Researcher: The site on this target centres on two adjacent arginines on a helix, which is a lot of positive charge for a binder to answer. What are we starting from?

Modeller: The target is a zinc finger ZPR1-type domain-containing protein from Halobacteria, possibly just one domain of it. The binder is a nanobody. Residues are numbered sequentially along each chain shown, not by an antibody scheme.

Target sequence: MSCSACDSPTIEFVVPEEYREYAPETVTVVSVCTRCLRLEAAEGSDSGTDSDPDPDPEPDPDFSRIGDGFPTRSSRAIPLALAIDRCSSLATNREAIETLLRAVERAGADPLLAIDRLVDDPGVDPSIDLERRRHQLEQLLY

Starting nanobody: DVQLQASGGGSVQAGGSLRLSCVASQNISSDTLMGWYRQVPGSQRERVALIEDDGIGYAGSVEGRFTISRDNAKNSIYLQMNNLKPEDSAVYYCRALYDGSYWGQGTQVTVSS

Predicted starting complex, target first:
Amino acid sequence: MSCSACDSPTIEFVVPEEYREYAPETVTVVSVCTRCLRLEAAEGSDSGTDSDPDPDPEPDPDFSRIGDGFPTRSSRAIPLALAIDRCSSLATNREAIETLLRAVERAGADPLLAIDRLVDDPGVDPSIDLERRRHQLEQLLY
Amino acid sequence: DVQLQASGGGSVQAGGSLRLSCVASQNISSDTLMGWYRQVPGSQRERVALIEDDGIGYAGSVEGRFTISRDNAKNSIYLQMNNLKPEDSAVYYCRALYDGSYWGQGTQVTVSS
């Protein structure tokens, strides 16, 4: 599967029920681009329904493919990926982003530090101005 | 450094309306995150509304009653407050976030029952 925006490899993952409202189109399975971090609803995903008769295997995400700065545990990586995607508008998504960043913290990671490492990673070229958003998030939430 | 000048506060009865204005001292691009906050004595400032480009967000307690807007030609944001309630009484502050966090002086809003 490749990113529709930049054609880089993507990682598919299952969004836990507690974060499903933050997924694009509230789908169960999403993909994150390993280069631009764009999040997209995955093809064939059904919210709350049984798999089709010949379903794809459940994703086994390897978040290390994004880079050394990105958390590898799903309990950290998934809320962080959802939060970064919602940084497309801080005004609209402020509460969602705060909830997701707090989830990263509760799972034992520092979300702003992870974002700092992504900003400095030459293998990552975010579709949003992540450096500017990182500074705005610090001012807005901390 | 950016200076923000807030105005439009006052006293009204419950159910009334007020419009707050905040003017920035220099041109602020449409992608600058700006907003309104309010503070009741003894509490921290709380977010009321945020605006950037076309994105707008409200605190749940004011959604449907308050409207934030922006006029880039005047370097200004506004807060139209309708159906005011006594719990809306507070000092209202505008804020801009771009290369730092900048606050205006407060303007008092008092809603009597």
């Amino acid at each position: 599967m490749s990113c529709s925006a930049c054609d880089s490899p993507t990682i598919e993952f299952v969004v836990p029920e507690e974060y499903r409202e933050y997924a694009p189109e509230t789908v169960t399975v999403v993909s994150v681009c390993t280069r631009c971090l764009r999040l997209e609803a995955a093809e064939g995903s059904d919210s709350g329904t049984d798999s089709d008769p010949d379903p794809d295997p459940e994703p086994d995400p390897d978040f290390s493919r994004i880079g050394d700065g990105f958390p590898t545990r799903s309990s950290r990586a998934i809320p962080l990926a959802l939060a970064i995607d919602r940084c497309s508008s801080l005004a609209t998504n402020r509460e969602a982003i705060e909830t997701l960043l707090r989830a990263v913290e509760r799972a034992g990671a520092d979300p702003l530090l992870a974002i700092d490492r992504l900003v400095d990673d030459p293998g990552v070229d975010p579709s949003i101005d992540l450096e500017r958003r990182r500074h705005q998030l610090e001012q807005l939430l901390y | 450094d950016v200076q923000l000048q807030a105005s439009g506060g006052g006293s009204v009865q419950a159910g009334g309306s007020l419009r707050l204005s905040c003017v920035a001292s220099q041109n602020i691009s449409s992608d600058t995150l700006m907003g309104w906050y309010r503070q009741v004595p003894g509490s921290q400032r709380e977010r009321v509304a945020l605006i950037e480009d076309d994105g707008i967000g409200y605190a749940g307690s004011v959604e449907g009653r308050f409207t934030i807007s922006r006029d880039n030609a005047k370097n200004s944001i506004y807060l139209q407050m309708n159906n005011l309630k006594p719990e809306d009484s507070a000092v209202y502050y505008c804020r801009a976030l771009y290369d730092g966090s900048y606050w205006g002086q407060g303007t008092q809003v008092t809603v009597s029952s």

The arginines are Arg132 and Arg133 of the target. Nearby lie helix residues Arg94, His135, Gln136, Gln139 and Leu140, and a loop running from Ser89 to Thr92. Everything said here about structure or binding comes from computation; none of it has been measured at the bench.

Researcher: Take Tyr58, in the binder's CDR2. Is the Y58F variant going to bind the target worse?

Modeller: No, about equally, by prediction. Tyr58 has no steady contact with the target, and neither does Phe58. The replacement removes only a hydroxyl, which probably matters little at a position that isn't touching anything. The baseline keeps Tyr58.

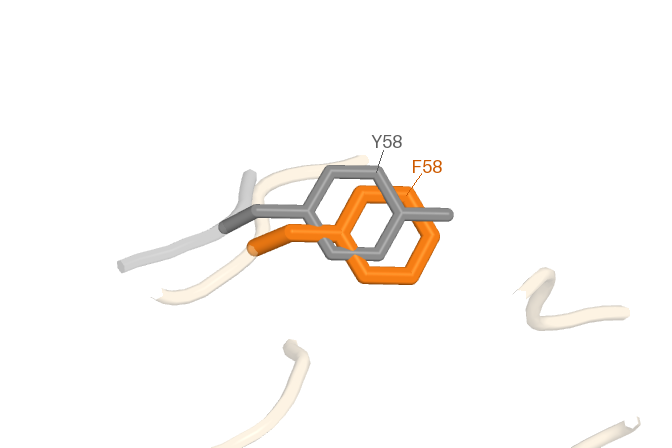
Close-up of Y58F, with the old side chain gray and the new one orange; target residues would be blue, but none is close enough to be drawn. Only one of the repeated predictions is pictured each time, with dashes for its possible hydrogen bonds; the description keeps to bonds found in a majority of the models.

Researcher: Gly55 is also in CDR2. Relative to the baseline, would G55I be expected to raise or lower binding?

Modeller: Lower it, most likely, and by a lot. Gly55 makes only light contact with the target's Ser89, Ala91 and Thr92. With Ile55, the model settles on no trustworthy pose. A plausible reason is size: a bulky side chain appears where there was none. The baseline is unchanged.

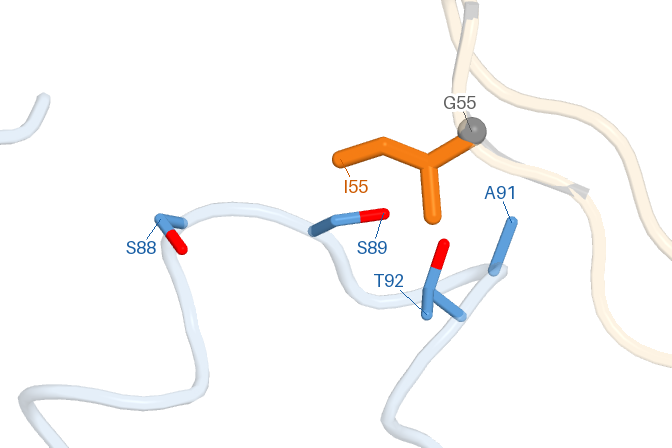
Close-up of G55I, laid onto the earlier design's pose, with target residues Ser88, Ser89, Ala91 and Thr92.

Researcher: Is the L50Q/G55M/L97Y variant worth synthesizing if my goal is tighter binding?

Modeller: No, it is predicted to bind far worse. In the baseline, Leu50 of CDR2 packs against the target's Ala91, Arg94 and Leu140, while Leu97 of CDR3 packs against Gln139 and Leu140. No reliable pose survives the three replacements. Polar Gln50 may suit that partly greasy contact poorly, but the blame can't be divided among the three. None is kept.

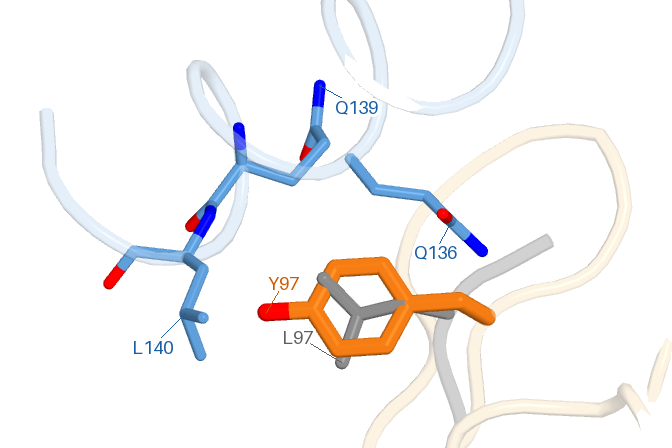
Close-up of L97Y, laid onto the earlier design's pose, with target residues Gln136, Gln139 and Leu140.

Researcher: Then consider position 50 alone. Does L50Y raise, lower or preserve binding?

Modeller: It lowers it sharply, according to the prediction. Leu50's packing on Ala91, Arg94 and Leu140 gives way to a Tyr50 the model can't place with confidence. The larger aromatic ring may simply not fit where leucine does. Leu50 stays.

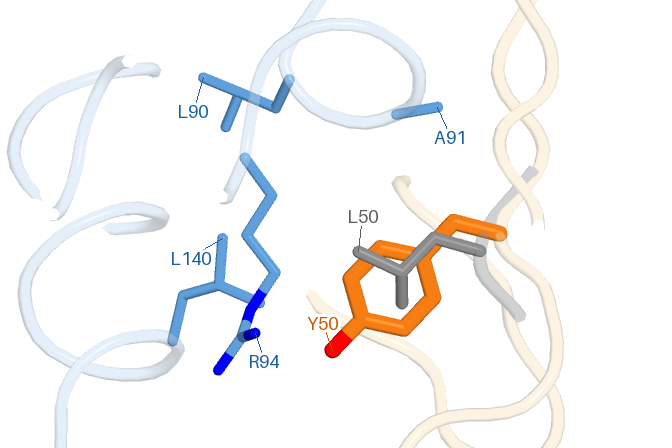
Close-up of L50Y, with target residues Leu90, Ala91, Arg94 and Leu140.

Researcher: Glu52, again in CDR2, faces one of the arginines. Does E52L disrupt the binder's association with the target?

Modeller: Yes, association is predicted to weaken, though less drastically than with L50Y. Glu52 forms a salt bridge with the target's Arg133 and packs on Ser89 and Ala91. Leu52 has no charge to offer that arginine, which may explain the loss; its own pose is uncertain. Glu52 stays in the baseline.

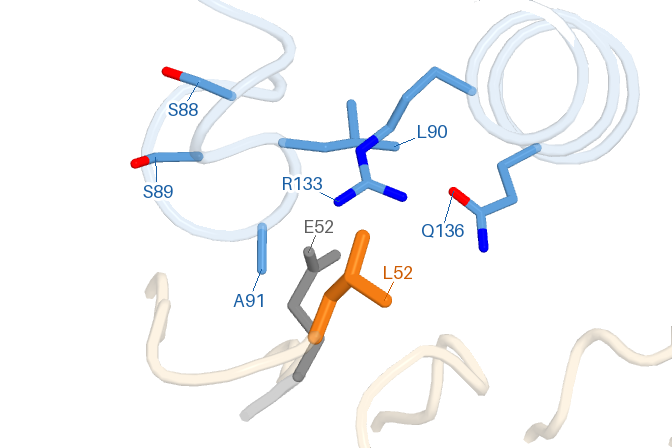
Close-up of E52L, with target residues Ser88, Ser89, Leu90, Ala91, Arg133 and Gln136.

Researcher: Moving to CDR3, is the S101D variant going to bind the target worse?

Modeller: No, about equally, the model suggests. Ser101 only grazes the target's Gln139, whereas Asp101 packs against it. That extra contact brings no predicted gain, and the contacts don't say why. Ser101 remains.

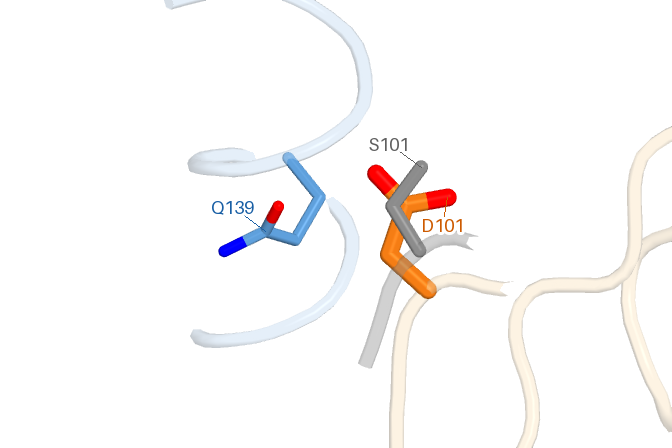
Close-up of S101D, with target residue Gln139.

Researcher: Back to position 52, this time with a polar but uncharged side chain. Would E52Q be expected to raise or lower binding?

Modeller: Raise it, most likely, and by a wide margin. Glu52's salt bridge with Arg133 goes, but the side chain of Gln52 hydrogen-bonds to the backbone of the target's Leu90 and to Gln136, and also packs on Leu90. Elsewhere, the binder's Asp31 and Asp53 now form salt bridges with Arg133. The likely reason is that an amide suits these polar partners while other acids answer the arginine. E52Q joins the baseline.

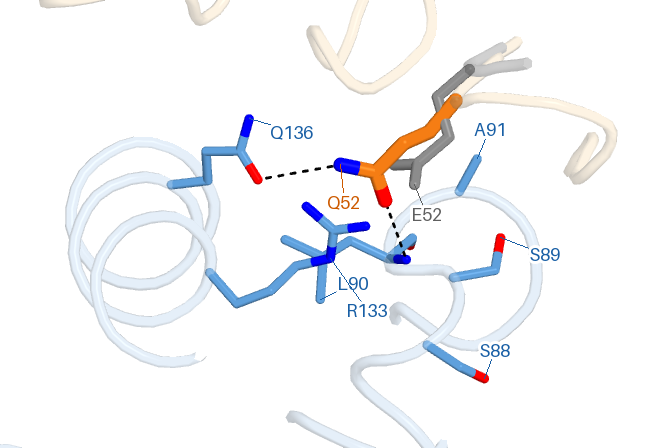
Close-up of E52Q, with target residues Ser88, Ser89, Leu90, Ala91, Arg133 and Gln136.

Researcher: Tyr98 sits in CDR3, near the other arginine. Is the Y98D variant worth synthesizing for tighter binding?

Modeller: Yes, likely worth it: binding is predicted to improve. Tyr98 scarcely meets the target's Arg132, while Asp98 forms a salt bridge with it. Ser29 and Thr32 of the binder also gain hydrogen bonds to Arg132. Opposite charge is the natural explanation. Y98D is carried forward alongside E52Q.

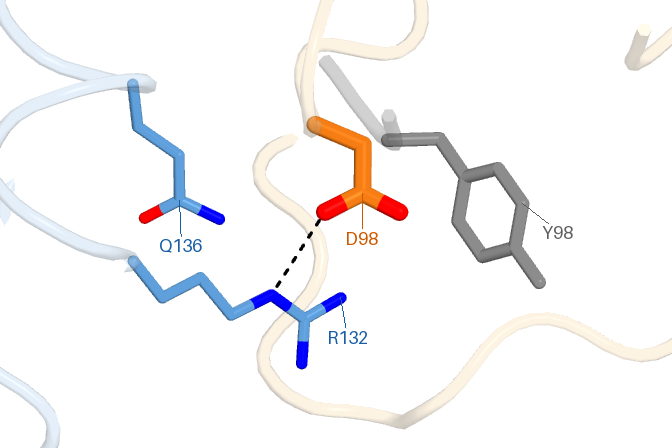
Close-up of Y98D, with target residues Arg132 and Gln136.

Researcher: With the baseline changed, S101D deserves a second look. Does it raise, lower or preserve binding now?

Modeller: It lowers it, and the predicted drop is large. Yet the local picture is the same as before: Ser101 brushes Gln139, and Asp101 packs on it. The contacts don't explain why the replacement is neutral in one background and costly in the other. Ser101 stays.

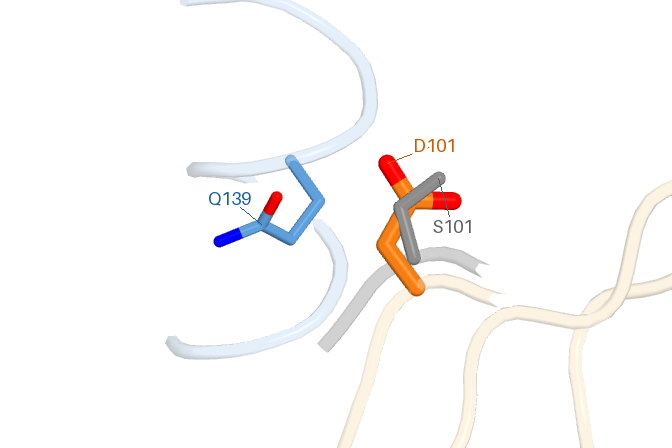
Close-up of S101D in the updated baseline, with target residue Gln139.

Researcher: Asparagine carries the same amide as glutamine. Does Q52N disrupt the association?

Modeller: Yes, severely, by prediction. Gln52's hydrogen bonds to Gln136 and the Leu90 backbone, and its packing on Leu90, are replaced by no dependable pose. Asn is one carbon shorter, so its amide may not reach the same partners. Gln52 is retained.

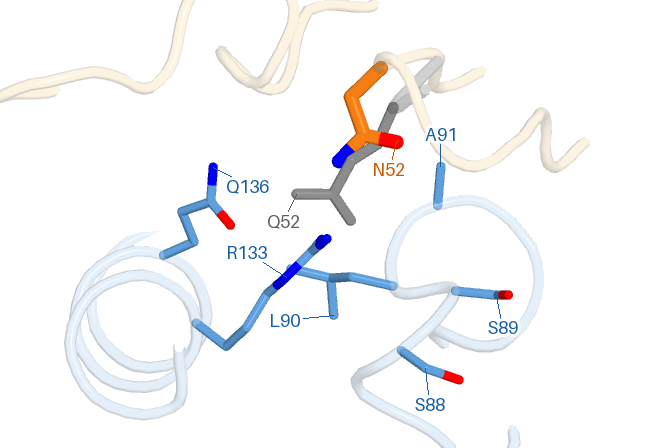
Close-up of Q52N, with target residues Ser88, Ser89, Leu90, Ala91, Arg133 and Gln136.

Researcher: Is the L50Y/I56L/S101N variant going to bind the target worse?

Modeller: Yes, much worse, the model indicates. In the current baseline Leu50 packs on Ala91, the backbone of Ile56 in CDR2 hydrogen-bonds to the target's Thr92, and Ser101 lightly touches Gln139. None of the three new residues gets a confident placement. L50Y is predicted to be harmful alone in the starting design, so it may contribute here, but the shares of I56L and S101N remain unknown. All three are dropped.

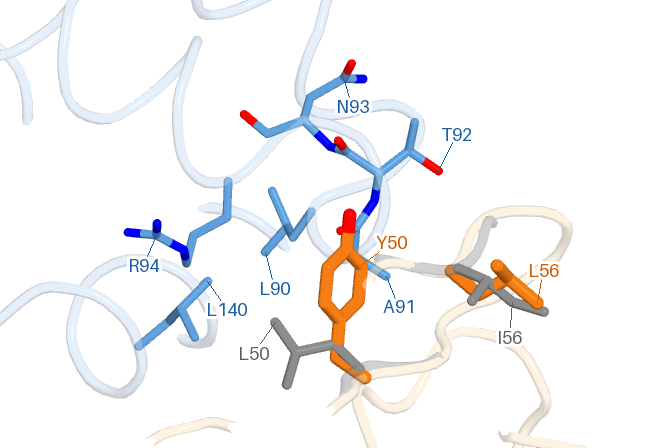
Close-up of L50Y and I56L, laid onto the earlier design's pose, with target residues Leu90, Ala91, Thr92, Asn93, Arg94 and Leu140.

Researcher: What about a large aromatic at position 52? Would Q52W raise or lower binding?

Modeller: Lower it, most likely, and by a large amount. Gln52's contacts with Leu90 and Gln136 are no longer seen in any pose worth trusting. Trp52 is far bulkier and lacks the amide, and either difference could be to blame. Gln52 holds its place.

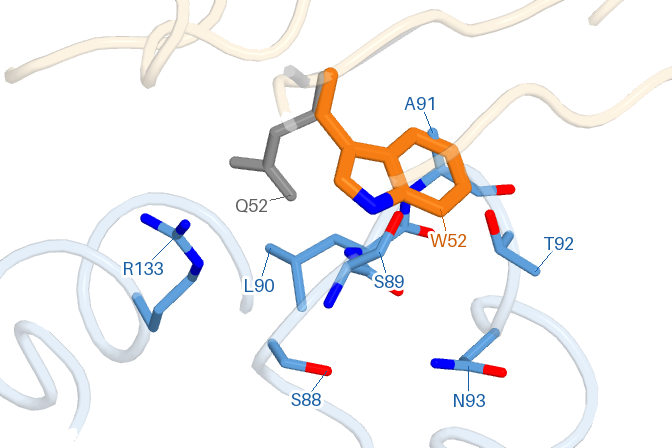
Close-up of Q52W, laid onto the earlier design's pose, with target residues Ser88, Ser89, Leu90, Ala91, Thr92, Asn93 and Arg133.

Researcher: Is G55I worth synthesizing in this newer background?

Modeller: No, it probably binds far worse here too. Gly55 still lies lightly against Ser89, Ala91 and Thr92, and Ile55 again leaves the model without a convincing pose. Added bulk remains the simplest inference. Gly55 stays.

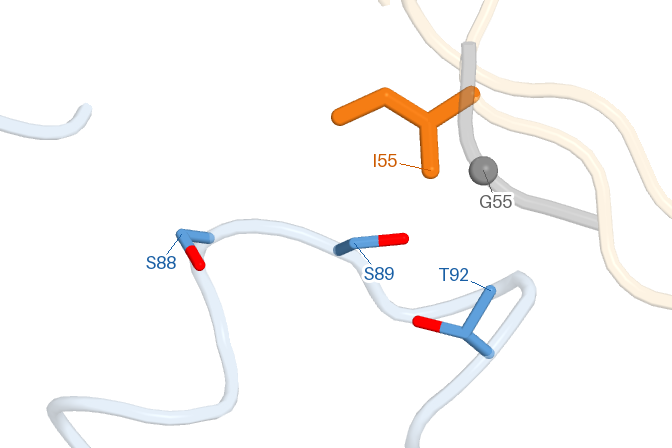
Close-up of G55I in the updated baseline, with target residues Ser88, Ser89 and Thr92.

Researcher: Leu33 is in CDR1. Does L33M, a fairly conservative replacement, raise, lower or preserve binding?

Modeller: It lowers it, with a large predicted loss. Leu33 packs on the target's Leu90, Ala91 and Leu140; Met33 has no confident pose. Methionine is also greasy but longer and more flexible, so the shape of the side chain may matter here as well as its greasiness. Leu33 is kept.

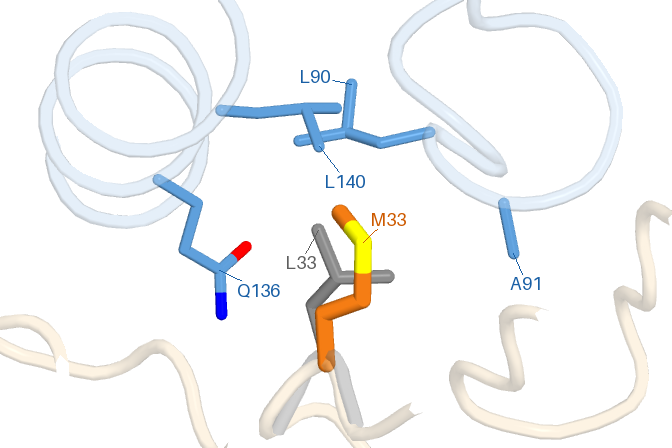
Close-up of L33M, with target residues Leu90, Ala91, Gln136 and Leu140.

Researcher: Asp99 is next to Asp98 in CDR3. Does D99Y disrupt the binder's association with the target?

Modeller: No, association is predicted to strengthen. Asp99 has no steady contact with the target, whereas Tyr99 packs on Arg132 and His135. An aromatic ring can plausibly sit well against both side chains. D99Y enters the baseline.

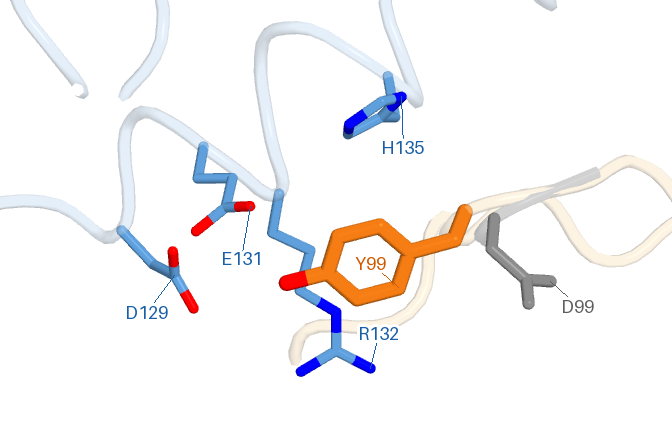
Close-up of D99Y, with target residues Asp129, Glu131, Arg132 and His135.

Researcher: Is the L50G/L97R/Y99F variant going to bind the target worse?

Modeller: Yes, far worse, by prediction. The baseline has Leu50 on Ala91 and Leu140, Leu97 on Gln139 and Leu140 with a backbone hydrogen bond to Gln136, and Tyr99 on Arg132 and His135. No replacement is placed reliably. Losing leucine's bulk at position 50 could hurt, but the three effects can't be separated. The baseline stands.

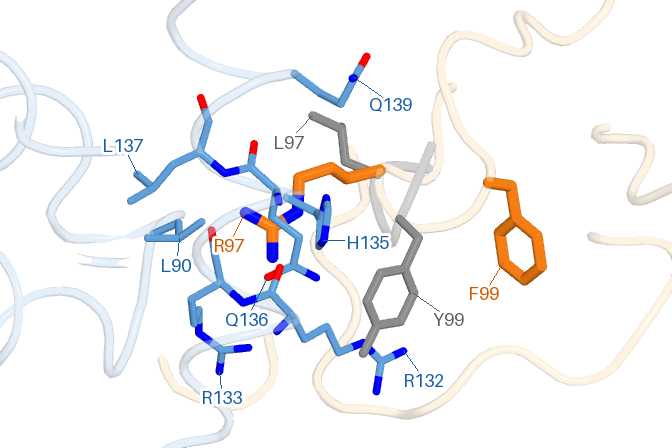
Close-up of L97R and Y99F, laid onto the earlier design's pose, with target residues Leu90, Arg132, Arg133, His135, Gln136, Leu137 and Gln139.

Researcher: Histidine at position 52 could still hydrogen-bond. Would Q52H raise or lower binding?

Modeller: Lower it, most likely, though the fall is more moderate than with Asn or Trp. His52 keeps the hydrogen bond to the Leu90 backbone and packs on Leu90, Ala91 and Arg133, and Asp31 now packs on Arg132. The hydrogen bond to Gln136 is missing, which may account for the loss. Gln52 stays.

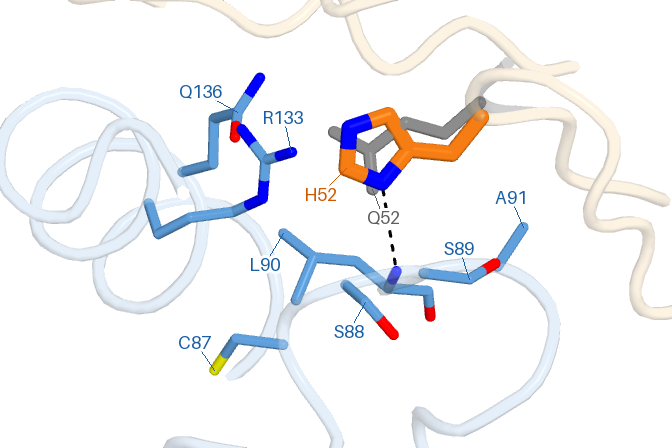
Close-up of Q52H, with target residues Cys87, Ser88, Ser89, Leu90, Ala91, Arg133 and Gln136.

Researcher: Is the D31E/T32V/L97I variant, with two replacements in CDR1 and one in CDR3, worth synthesizing for tighter binding?

Modeller: Yes, likely worth it; binding is predicted to improve. Glu31 keeps Asp31's salt bridges with Arg132 and Arg133 and its backbone hydrogen bond to Gln136, despite the like charge of the target's Asp129 nearby. Val32 gives up Thr32's hydrogen bond to Arg132, and Ser29 loses its own. Ile97 trades Leu97's backbone hydrogen bond to Gln136 for packing on that residue, while still packing on Gln139 and Leu140. Asp98 gains a hydrogen bond to Gln136. The mix of gains and losses doesn't show which replacement helps. All three are adopted together.

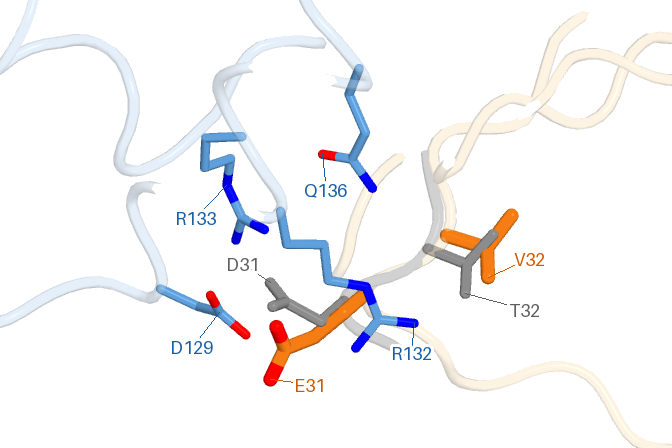
Close-up of D31E and T32V, with target residues Asp129, Arg132, Arg133 and Gln136.

Researcher: So which design is best overall?

Modeller: The one carrying E52Q, Y98D, D99Y and D31E/T32V/L97I, predicted to bind far better than the starting nanobody.

Best design: DVQLQASGGGSVQAGGSLRLSCVASQNISSEVLMGWYRQVPGSQRERVALIQDDGIGYAGSVEGRFTISRDNAKNSIYLQMNNLKPEDSAVYYCRAIDYGSYWGQGTQVTVSS

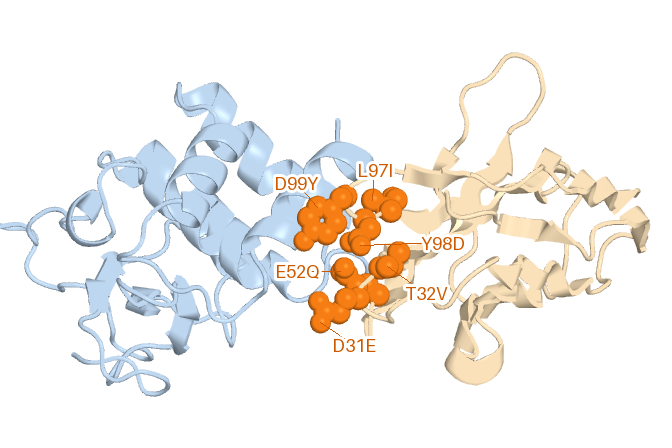
The whole final complex, with the target pale blue, the binder pale orange, and the side chains that differ from the start shown as orange spheres.

Researcher: What does this target want from a binder, then?

Modeller: The predictions favor acids facing the arginines: Asp98 for Arg132, and Asp or Glu at position 31 for both, though Glu31 is seen only in company. Asp53 also pairs with Arg133, but no replacement there is examined. Tyr99 adds an aromatic surface against Arg132 and His135.

Position 52 favors glutamine, whose length and amide suit Leu90 and Gln136; Glu, Asn, His and Trp all look weaker, and Leu falls below even Glu. Leucine is favored at 33 and 50, beside Ala91 and its greasy neighbours. Position 97 accepts Leu or Ile, while Tyr and Arg appear only in failing combinations.

The predictions advise against bulk at Gly55 and against trading Leu50 for Tyr. Ser101 is the safer choice, since Asp there ranges from neutral to very costly. Position 58 seems indifferent between Tyr and Phe. Arg95, whose side chain hydrogen-bonds to the Gln139 backbone, and Ile56, whose backbone bonds to Thr92, look worth keeping, though neither is tested alone.